Engineer: A tyrosine with two tryptophans close by marks this site on the target, a pyridoxamine 5'-phosphate oxidase N-terminal domain-containing protein from the Asgard group.

The target sequence is: MKCMKIEDVIDYFKTQPLMYLATIDGDKPKVRPMTLIYHKDTCWFVSIAGRKKIKELEANSFVEFAINPQDREDMSTIRGTGKTILIDDAEIRQDLANAIPWFDGYWESAEDPRFYLYKIDLEKISVQIPVKRDIHIFDLKTGDTEIKSE

The starting 94-residue minibinder is: NREEELRAELRAVAQEFIQYVAENSGKEEAREVARLIMLELEDFLDEDDPDYELFSRAARRAYRRAERSGNHELAEILRRILELLELLIEEERQ

Co-folded model of the target and the binder:
């Protein structure tokens, strides 16, 4: 029996998949499809000034995302939980602007005040294993792995 | 009214686009096409007040990429999105 390793999930993140990202708007959850950006061992996403999620994240930085890798038989629903950090650092913004091939379709430069860049400071990743009906939970703060039956 | 009907139809086609991308997550061209339009599509689905001209430009980039990759199914979904956006742009100008 092959044990799911966190590297297997990270390899999937490198495909920069569609994710459903949940935020909190006061006492109500909000969710929308977004692109997960994986770059330099970190998960990121972007937004544009004036979008509602920006104020949601300012008020409450906790997020959860879900990814459904329908092209895989060895894993299904991946969930990540953590906190977002708005990136103001000019070098990091330039690095991400260079790493995003479609950047120029939306922003003039990394200094564009409409360019919002978020790092996801992941705390836990879980992945559902379809054949075994197990969930593997990777605690990124402790390094522990837990396996639960579902 | 006509704008409300067009928005409802656009929402339905946008959901079809999302479903296609989710079901075809192993296809690199589907992921690439999605990245070109997702910021505007997500904005529309969040019921923000989108700039339909900007949305149309993003959709056109995505459409051209889908066509070049030979993914005609995805291109057809995007063509329908473009038609609805054109109608919405026209409706705003009246």
């Amino acid at each position: 029996m092959k044990c799911m390793k966190i590297e297997d999930v990270i390899d999937y993140f490198k495909t920069q998949p569609l994710m459903y990202l949940a935020t909190i708007d006061g006492d109500k959850p909000k969710v929308r499809p977004m692109t997960l950006i994986y770059h330099k061992d970190t998960c990121w996403f972007v937004s544009i000034a004036g979008r509602k999620k920006i104020k949601e994240l300012e008020a409450n930085s906790f997020v959860e995302f879900a990814i459904n890798p329908q092209d895989r038989e060895d894993m299904s629903t991946i969930r990540g939980t953590g906190k977002t950090i708005l990136i103001d650092d000019a070098e990091i913004r330039q690095d991400l602007a260079n790493a995003i091939p479609w950047f120029d379709g939306y922003w003039e430069s990394a200094e564009d005040p409409r360019f919002y860049l978020y790092k996801i400071d992941l705390e836990k990743i879980s992945v559902q294993i379809p054949v075994k009906r197990d969930i593997h939970i990777f605690d990124l703060k402790t390094g522990d792995t837990e396996i639960k039956s579902e | 009214n006509r704008e409300e009907e067009l928005r409802a139809e656009l929402r339905a086609v946008a959901q079809e686009f999302i479903q296609y991308v989710a079901e075809n997550s192993g296809k690199e061209e589907a992921r690439e096409v999605a990245r070109l339009i997702m910021l505007e599509l997500e904005d529309f689905l969040d019921e923000d007040d989108p700039d339909y001209e900007l949305f149309s430009r993003a959709a056109r980039r995505a459409y051209r990429r889908a066509e070049r990759s030979g993914n005609h199914e995805l291109a057809e979904i995007l063509r329908r999105i473009l038609e609805l956006l054109e109608l919405l742009i026209e409706e705003e100008r009246q």

How do they meet?

Analyst: The binder's second helix sets L39 against the target's V46, I48, W102, Y106 and W107, while its acidic residues pair with the target's R32, R51, K52 and K53. Every structure and binding outcome here is computed, not measured.

Engineer: Is the binder worse after S25K and E42W?

Analyst: Yes, predicted binding is far worse. In the baseline, our best design so far, loop residue S25 hydrogen-bonds to the target's Q70 and D71, and E42 forms salt bridges with its R51 and K53. The variant has no reliable pose, so its contacts can't be read.

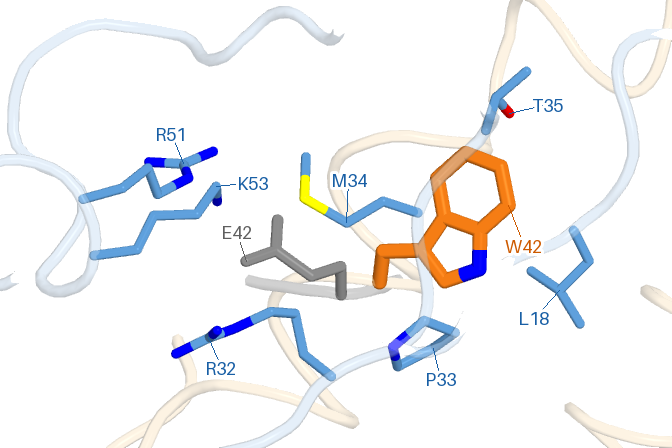
E42W beside target R32, R51 and K53, with the old side chain gray, the new one orange and target residues blue. Throughout, dashed lines are the polar contacts of just the one model drawn; a bond that most other predictions lack is treated as absent in the text.

Engineer: Evaluate I18M, L39R and L45M.

Analyst: Predicted affinity drops sharply, and again the pose is uncertain. Binder I18 and L45 originally lie by the target's P33. Putting a charge into the hydrophobic cluster around binder L39 is a plausible cause, though untested alone.

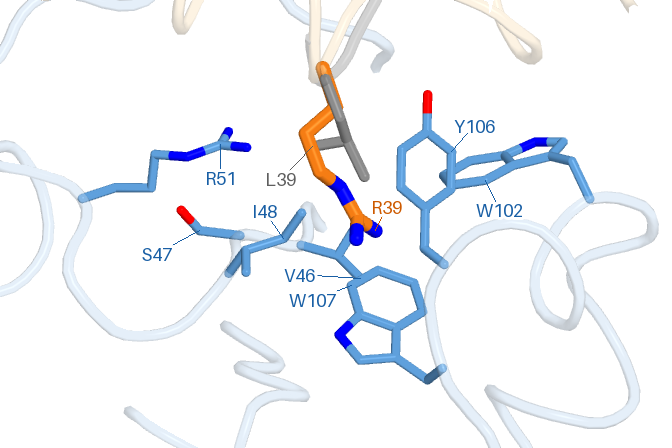
L39R, laid onto the earlier design's pose, among target V46, I48, W102, Y106 and W107.

Engineer: Rate S25D, G26A and R31Y.

Analyst: Neutral, by prediction. Binder D25 trades the hydrogen bond to target D71 for one to Y12, and A26 makes no lasting contact. Binder Y31 gives up arginine's bond to the target's T15 backbone but bonds to Y12 and spreads over T15, P17 and L18. Gains and losses may cancel.

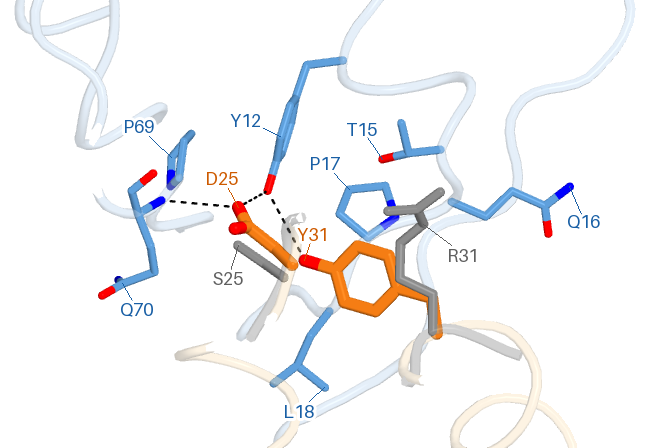
S25D and R31Y near target Y12, T15, P17, L18 and Q70.

Engineer: What's the outcome of L39F, E40L and E47D?

Analyst: A large predicted reduction. Binder F39 still fills the hydrophobic cluster but loses its backbone hydrogen bond to target R51, and L40 cannot keep glutamate's salt bridge to that arginine. Binder D47 sits clear of the target. The larger ring may shift the helix, since binder M38 also leaves target P33.

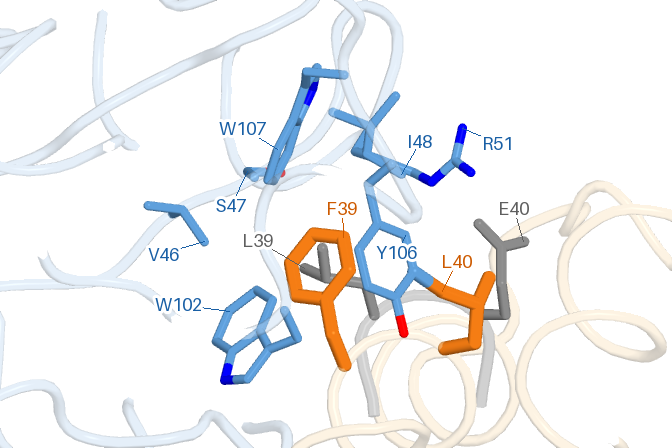
L39F and E40L near target I48, R51, W102, Y106 and W107.

Engineer: Do R31T, M38S and D43Y favour binding?

Analyst: They strongly disfavour it in the prediction, leaving no dependable pose. Binder R31 normally bonds to target T15, M38 covers L18, P33 and M34, and D43 pairs with R51. Losing hydrophobic bulk and a charge pair together may be too much.

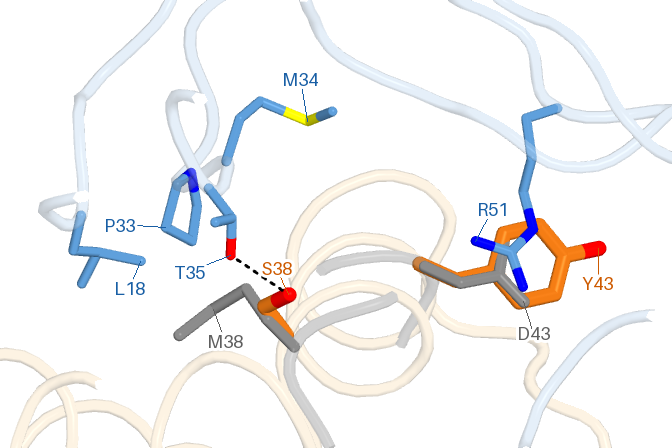
M38S and D43Y near target L18, P33, M34 and R51.

Engineer: Do A22Q and M38I leave the target bound more firmly?

Analyst: Yes, more firmly, as modelled, and this becomes the baseline. In the first helix, Q22 rests on target L18, which alanine only grazed. Binder I38 stays against target L18 and P33, and its backbone gains a hydrogen bond to Y106. Either could be responsible.

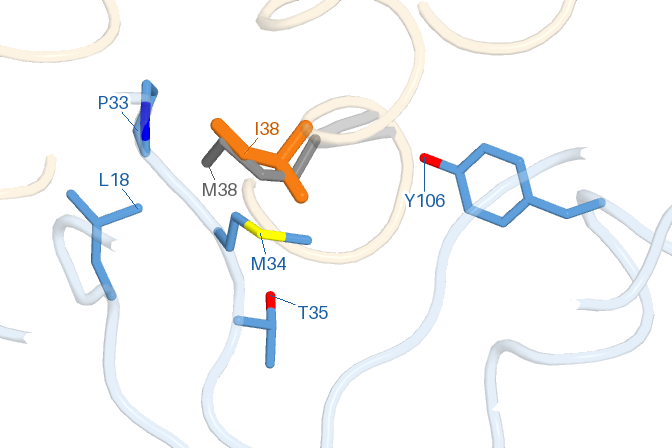
M38I beside target L18, P33, M34 and Y106.

Engineer: Is it a worse binder with Q22G, R35L and R61N?

Analyst: Yes, much worse, by prediction. Binder G22 has no side chain to lay on target L18. Binder L35 still touches target T35 and W102 but lacks arginine's hydrogen bonds to the T15 and Q16 backbone. On the third helix, N61 loses hold of target G105.

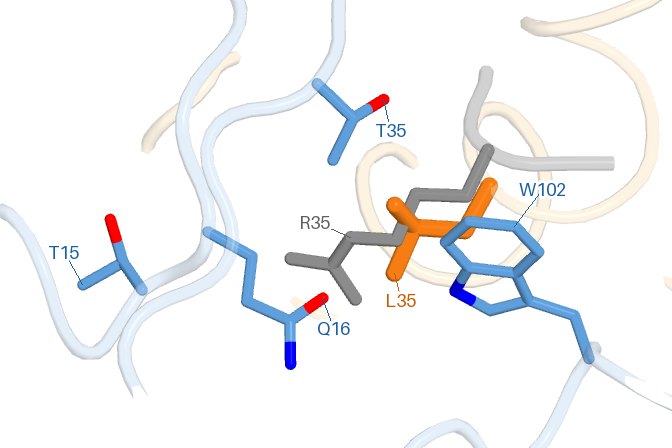
R35L near target T15, Q16, T35 and W102.

Engineer: How do V21T, Q22L and D46E affect affinity?

Analyst: Computed affinity decreases. Binder T21, more polar than valine, nearly loses target L18, although L22 covers both L18 and Y20. Binder E46 reaches a salt bridge with target R32 but also approaches its E56, where repulsion may offset the gain.

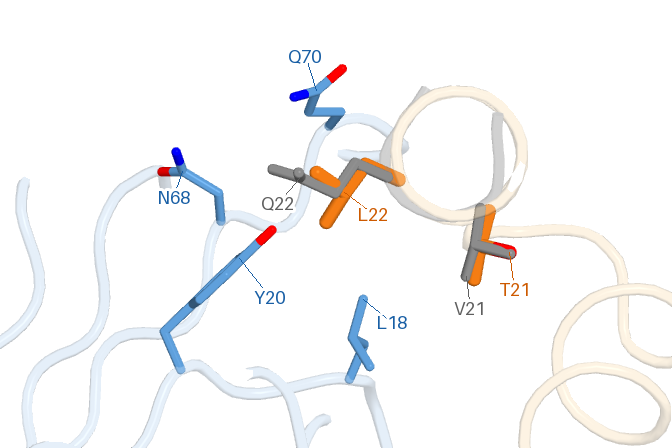
Q22L and V21T near target L18, Y20 and Q70.

Engineer: Do R31F and D48W help or hurt?

Analyst: They hurt predicted binding. Binder F31 covers target T15, P17 and L18, as tyrosine did, but has no hydroxyl to make up for arginine's lost hydrogen bond. Binder W48 adds contact with target G50 and K52 where aspartate has none in this baseline. More contact needn't mean a better fit.

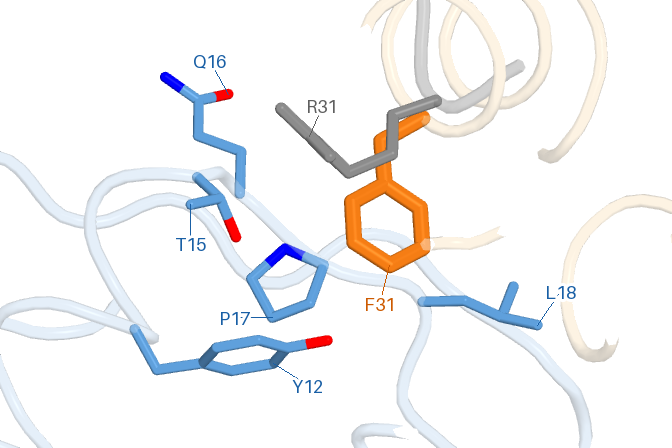
R31F beside target T15, P17 and L18.

Engineer: What comes of S25V with E42W?

Analyst: A steep fall in predicted binding. Binder V25 touches target Q70 and D71 without serine's hydrogen bonds. Binder W42 lies across target L18, P33 and M34, abandoning the salt bridges to R51 and K53. Both rounds with this tryptophan fare badly, but both also alter position 25.

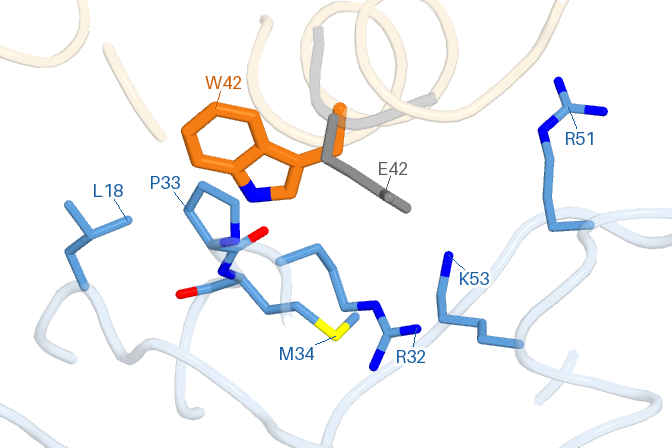
E42W among target L18, P33, M34, R51 and K53.

Engineer: Comment on I18L and R35N.

Analyst: They favour binding in the model and are carried forward. Binder L18 settles onto the target's L18 and P33, which isoleucine only brushes. Binder N35 gives up arginine's bonds to the target's T15 and Q16 backbone, but hydrogen-bonds to T35 and stays against W102. A short polar side chain may suit this spot, though the credit can't be divided.

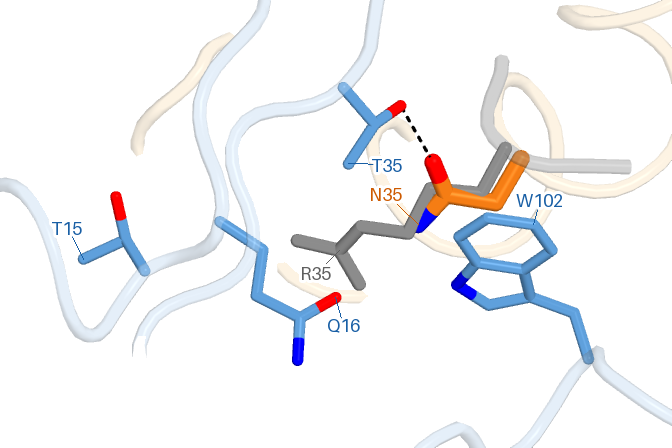
R35N near target T15, Q16, T35 and W102.

Engineer: Is the hold firmer with E42Y and R61M?

Analyst: No, the predicted hold is weaker. Binder Y42 bonds to the target's V31 backbone but forfeits the salt bridges to R51 and K53. Binder M61 touches target G105 without arginine's hydrogen bond. All the aromatic variants at 42 lose ground, suggesting that the charge matters.

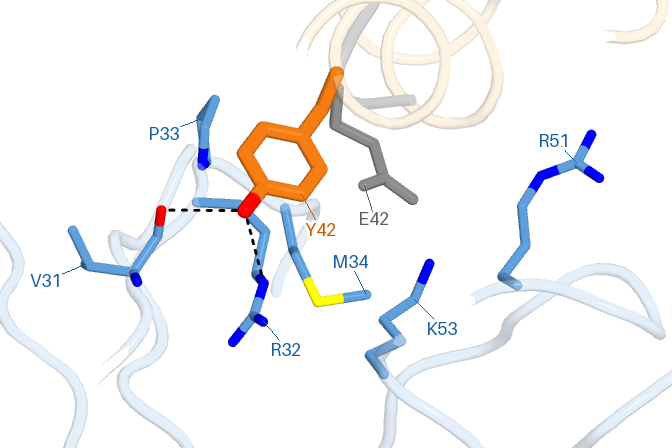
E42Y near target V31, R32, P33, R51 and K53.

Engineer: Does binding worsen after E40N and D43E?

Analyst: No, it is predicted to be about the same, so the baseline stays. Both binder positions lose their salt bridges to target R51, though E43 still leans on it. Those two bridges seem dispensable while binder E42 keeps its own, perhaps helped by new contacts from Q22 to target Q70.

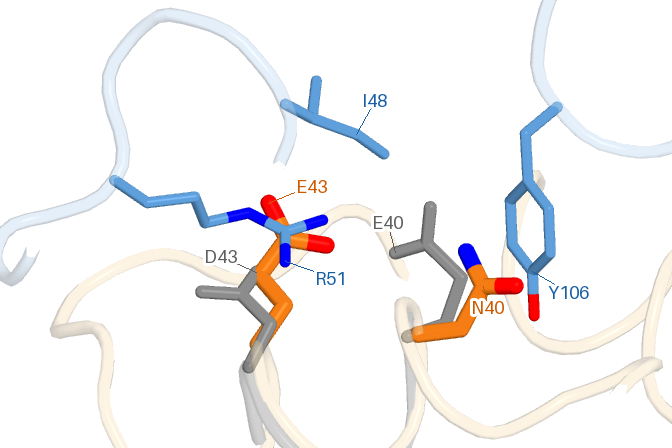
D43E and E40N near target I48, R51 and Y106.

Engineer: Evaluate E23R, S25T and I37M.

Analyst: There is no discernible effect on predicted affinity. Binder position 23 only skims target Q70 and D71 with either charge. Binder T25 swaps a hydrogen bond to target Y12 for packing against Y12 and P17. Position 37 bonds to target Y106 through its backbone, which methionine does equally well.

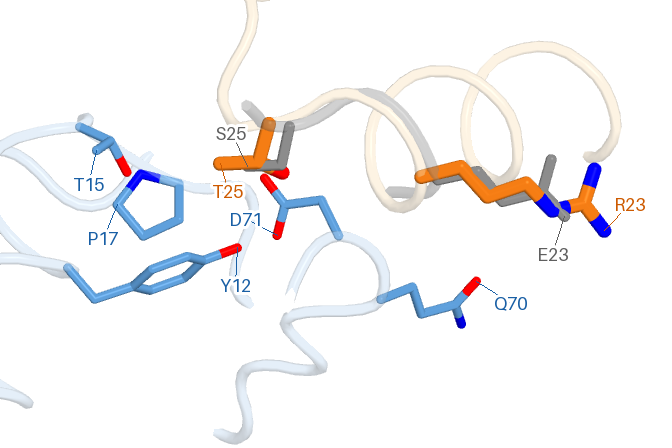
S25T and E23R near target Y12, P17, Q70 and D71.

Engineer: How would you rate S25N, A34K and D49V?

Analyst: They help predicted binding and give a new baseline. Binder N25 keeps the hydrogen bond to target Y12, adds one to T15 and rests on P17. Where alanine makes no stable contact, K34 stretches along target L18 and bonds to T35 and the Q16 backbone. Binder position 49 stays off the target.

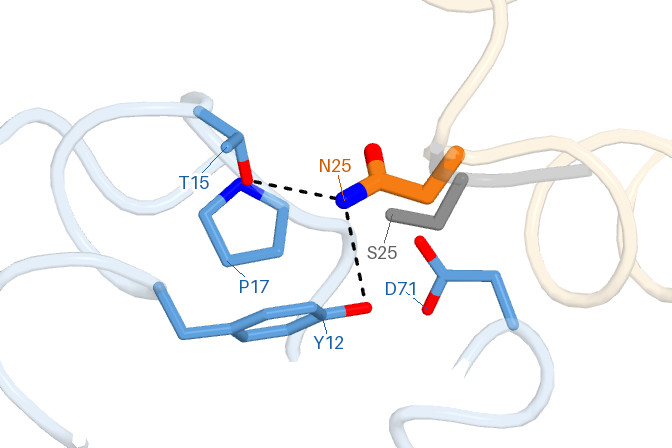
S25N near target Y12, T15 and P17.

Engineer: What's the binding outcome of E23S and K34E?

Analyst: A predicted reduction. Binder S23 largely slips off target Q70, and E34 loses all of lysine's contacts. A carboxylate cannot donate a hydrogen bond to a backbone carbonyl. Since position 23 tolerates arginine, losing the lysine is the likelier cause.

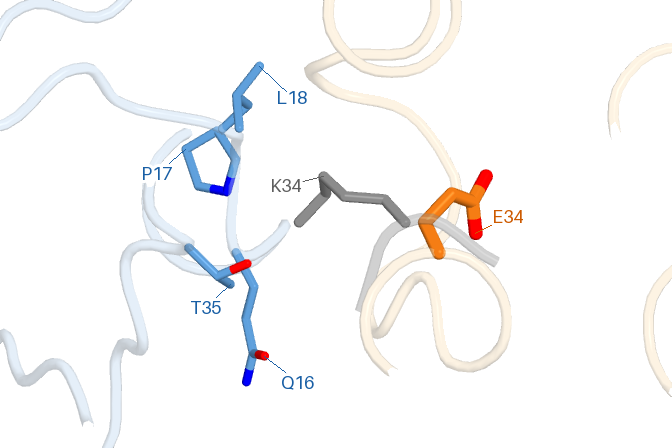
K34E near target Q16, L18 and T35.

Engineer: Do Q19A and Q22E favour or disfavour binding?

Analyst: Neither, in the prediction, and the baseline is unchanged. Binder A19 drops a hydrogen bond to target Q70 at no evident cost. Binder E22 lies on target L18 and Q70 as glutamine does, suggesting that reach matters more than charge there.

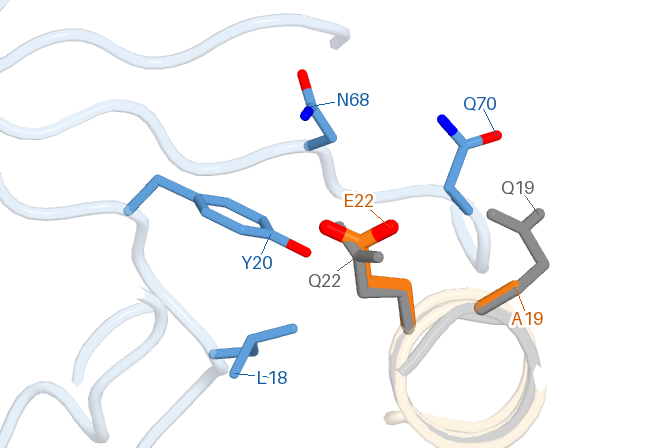
Q22E and Q19A near target L18, Y20 and Q70.

Engineer: Which design is best overall?

Analyst: The one carrying I18L, A22Q, S25N, A34K, R35N, M38I and D49V. It is predicted to bind far better than the start, with a confidently modelled interface.

Its sequence is: NREEELRAELRAVAQEFLQYVQENNGKEEAREVKNLIILELEDFLDEDVPDYELFSRAARRAYRRAERSGNHELAEILRRILELLELLIEEERQ

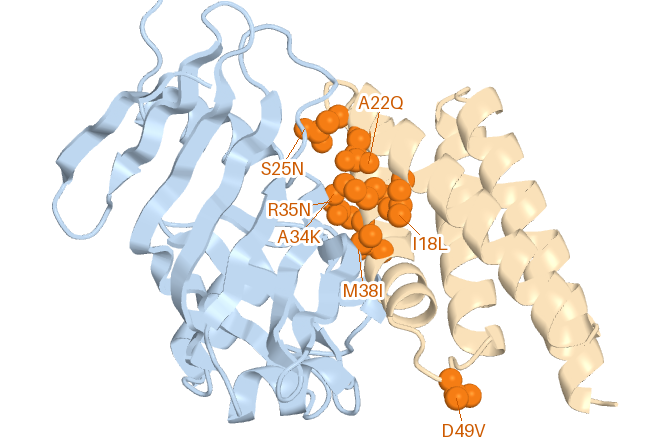
The final complex, with the target pale blue, the binder pale orange and side chains that differ from the start as orange spheres.

Engineer: What does this target want from a binder?

Analyst: The predictions favour a helix with leucine at 39 in the target's hydrophobic cluster and its neighbouring backbone hydrogen-bonded to target Y106. They favour glutamate at binder 42, facing target R51 and K53, with the acids at 40 and 43 more negotiable. Aliphatic side chains at binder 18 and 38 suit the target's L18, P33 and M34 patch, with glutamine or glutamate at 22 alongside. Toward the target's Y12, T15, Q16 and T35, they favour hydrogen-bond donors: asparagine at binder 25 and 35, and lysine at 34.

Since the substitutions come in groups, the cautions are inferences. The predictions argue against arginine or phenylalanine at binder 39, aromatics at 42, very small residues at 22 or 38, an acid at 34, and trading the hydrogen bonds at 31 or 35 for purely hydrophobic contact.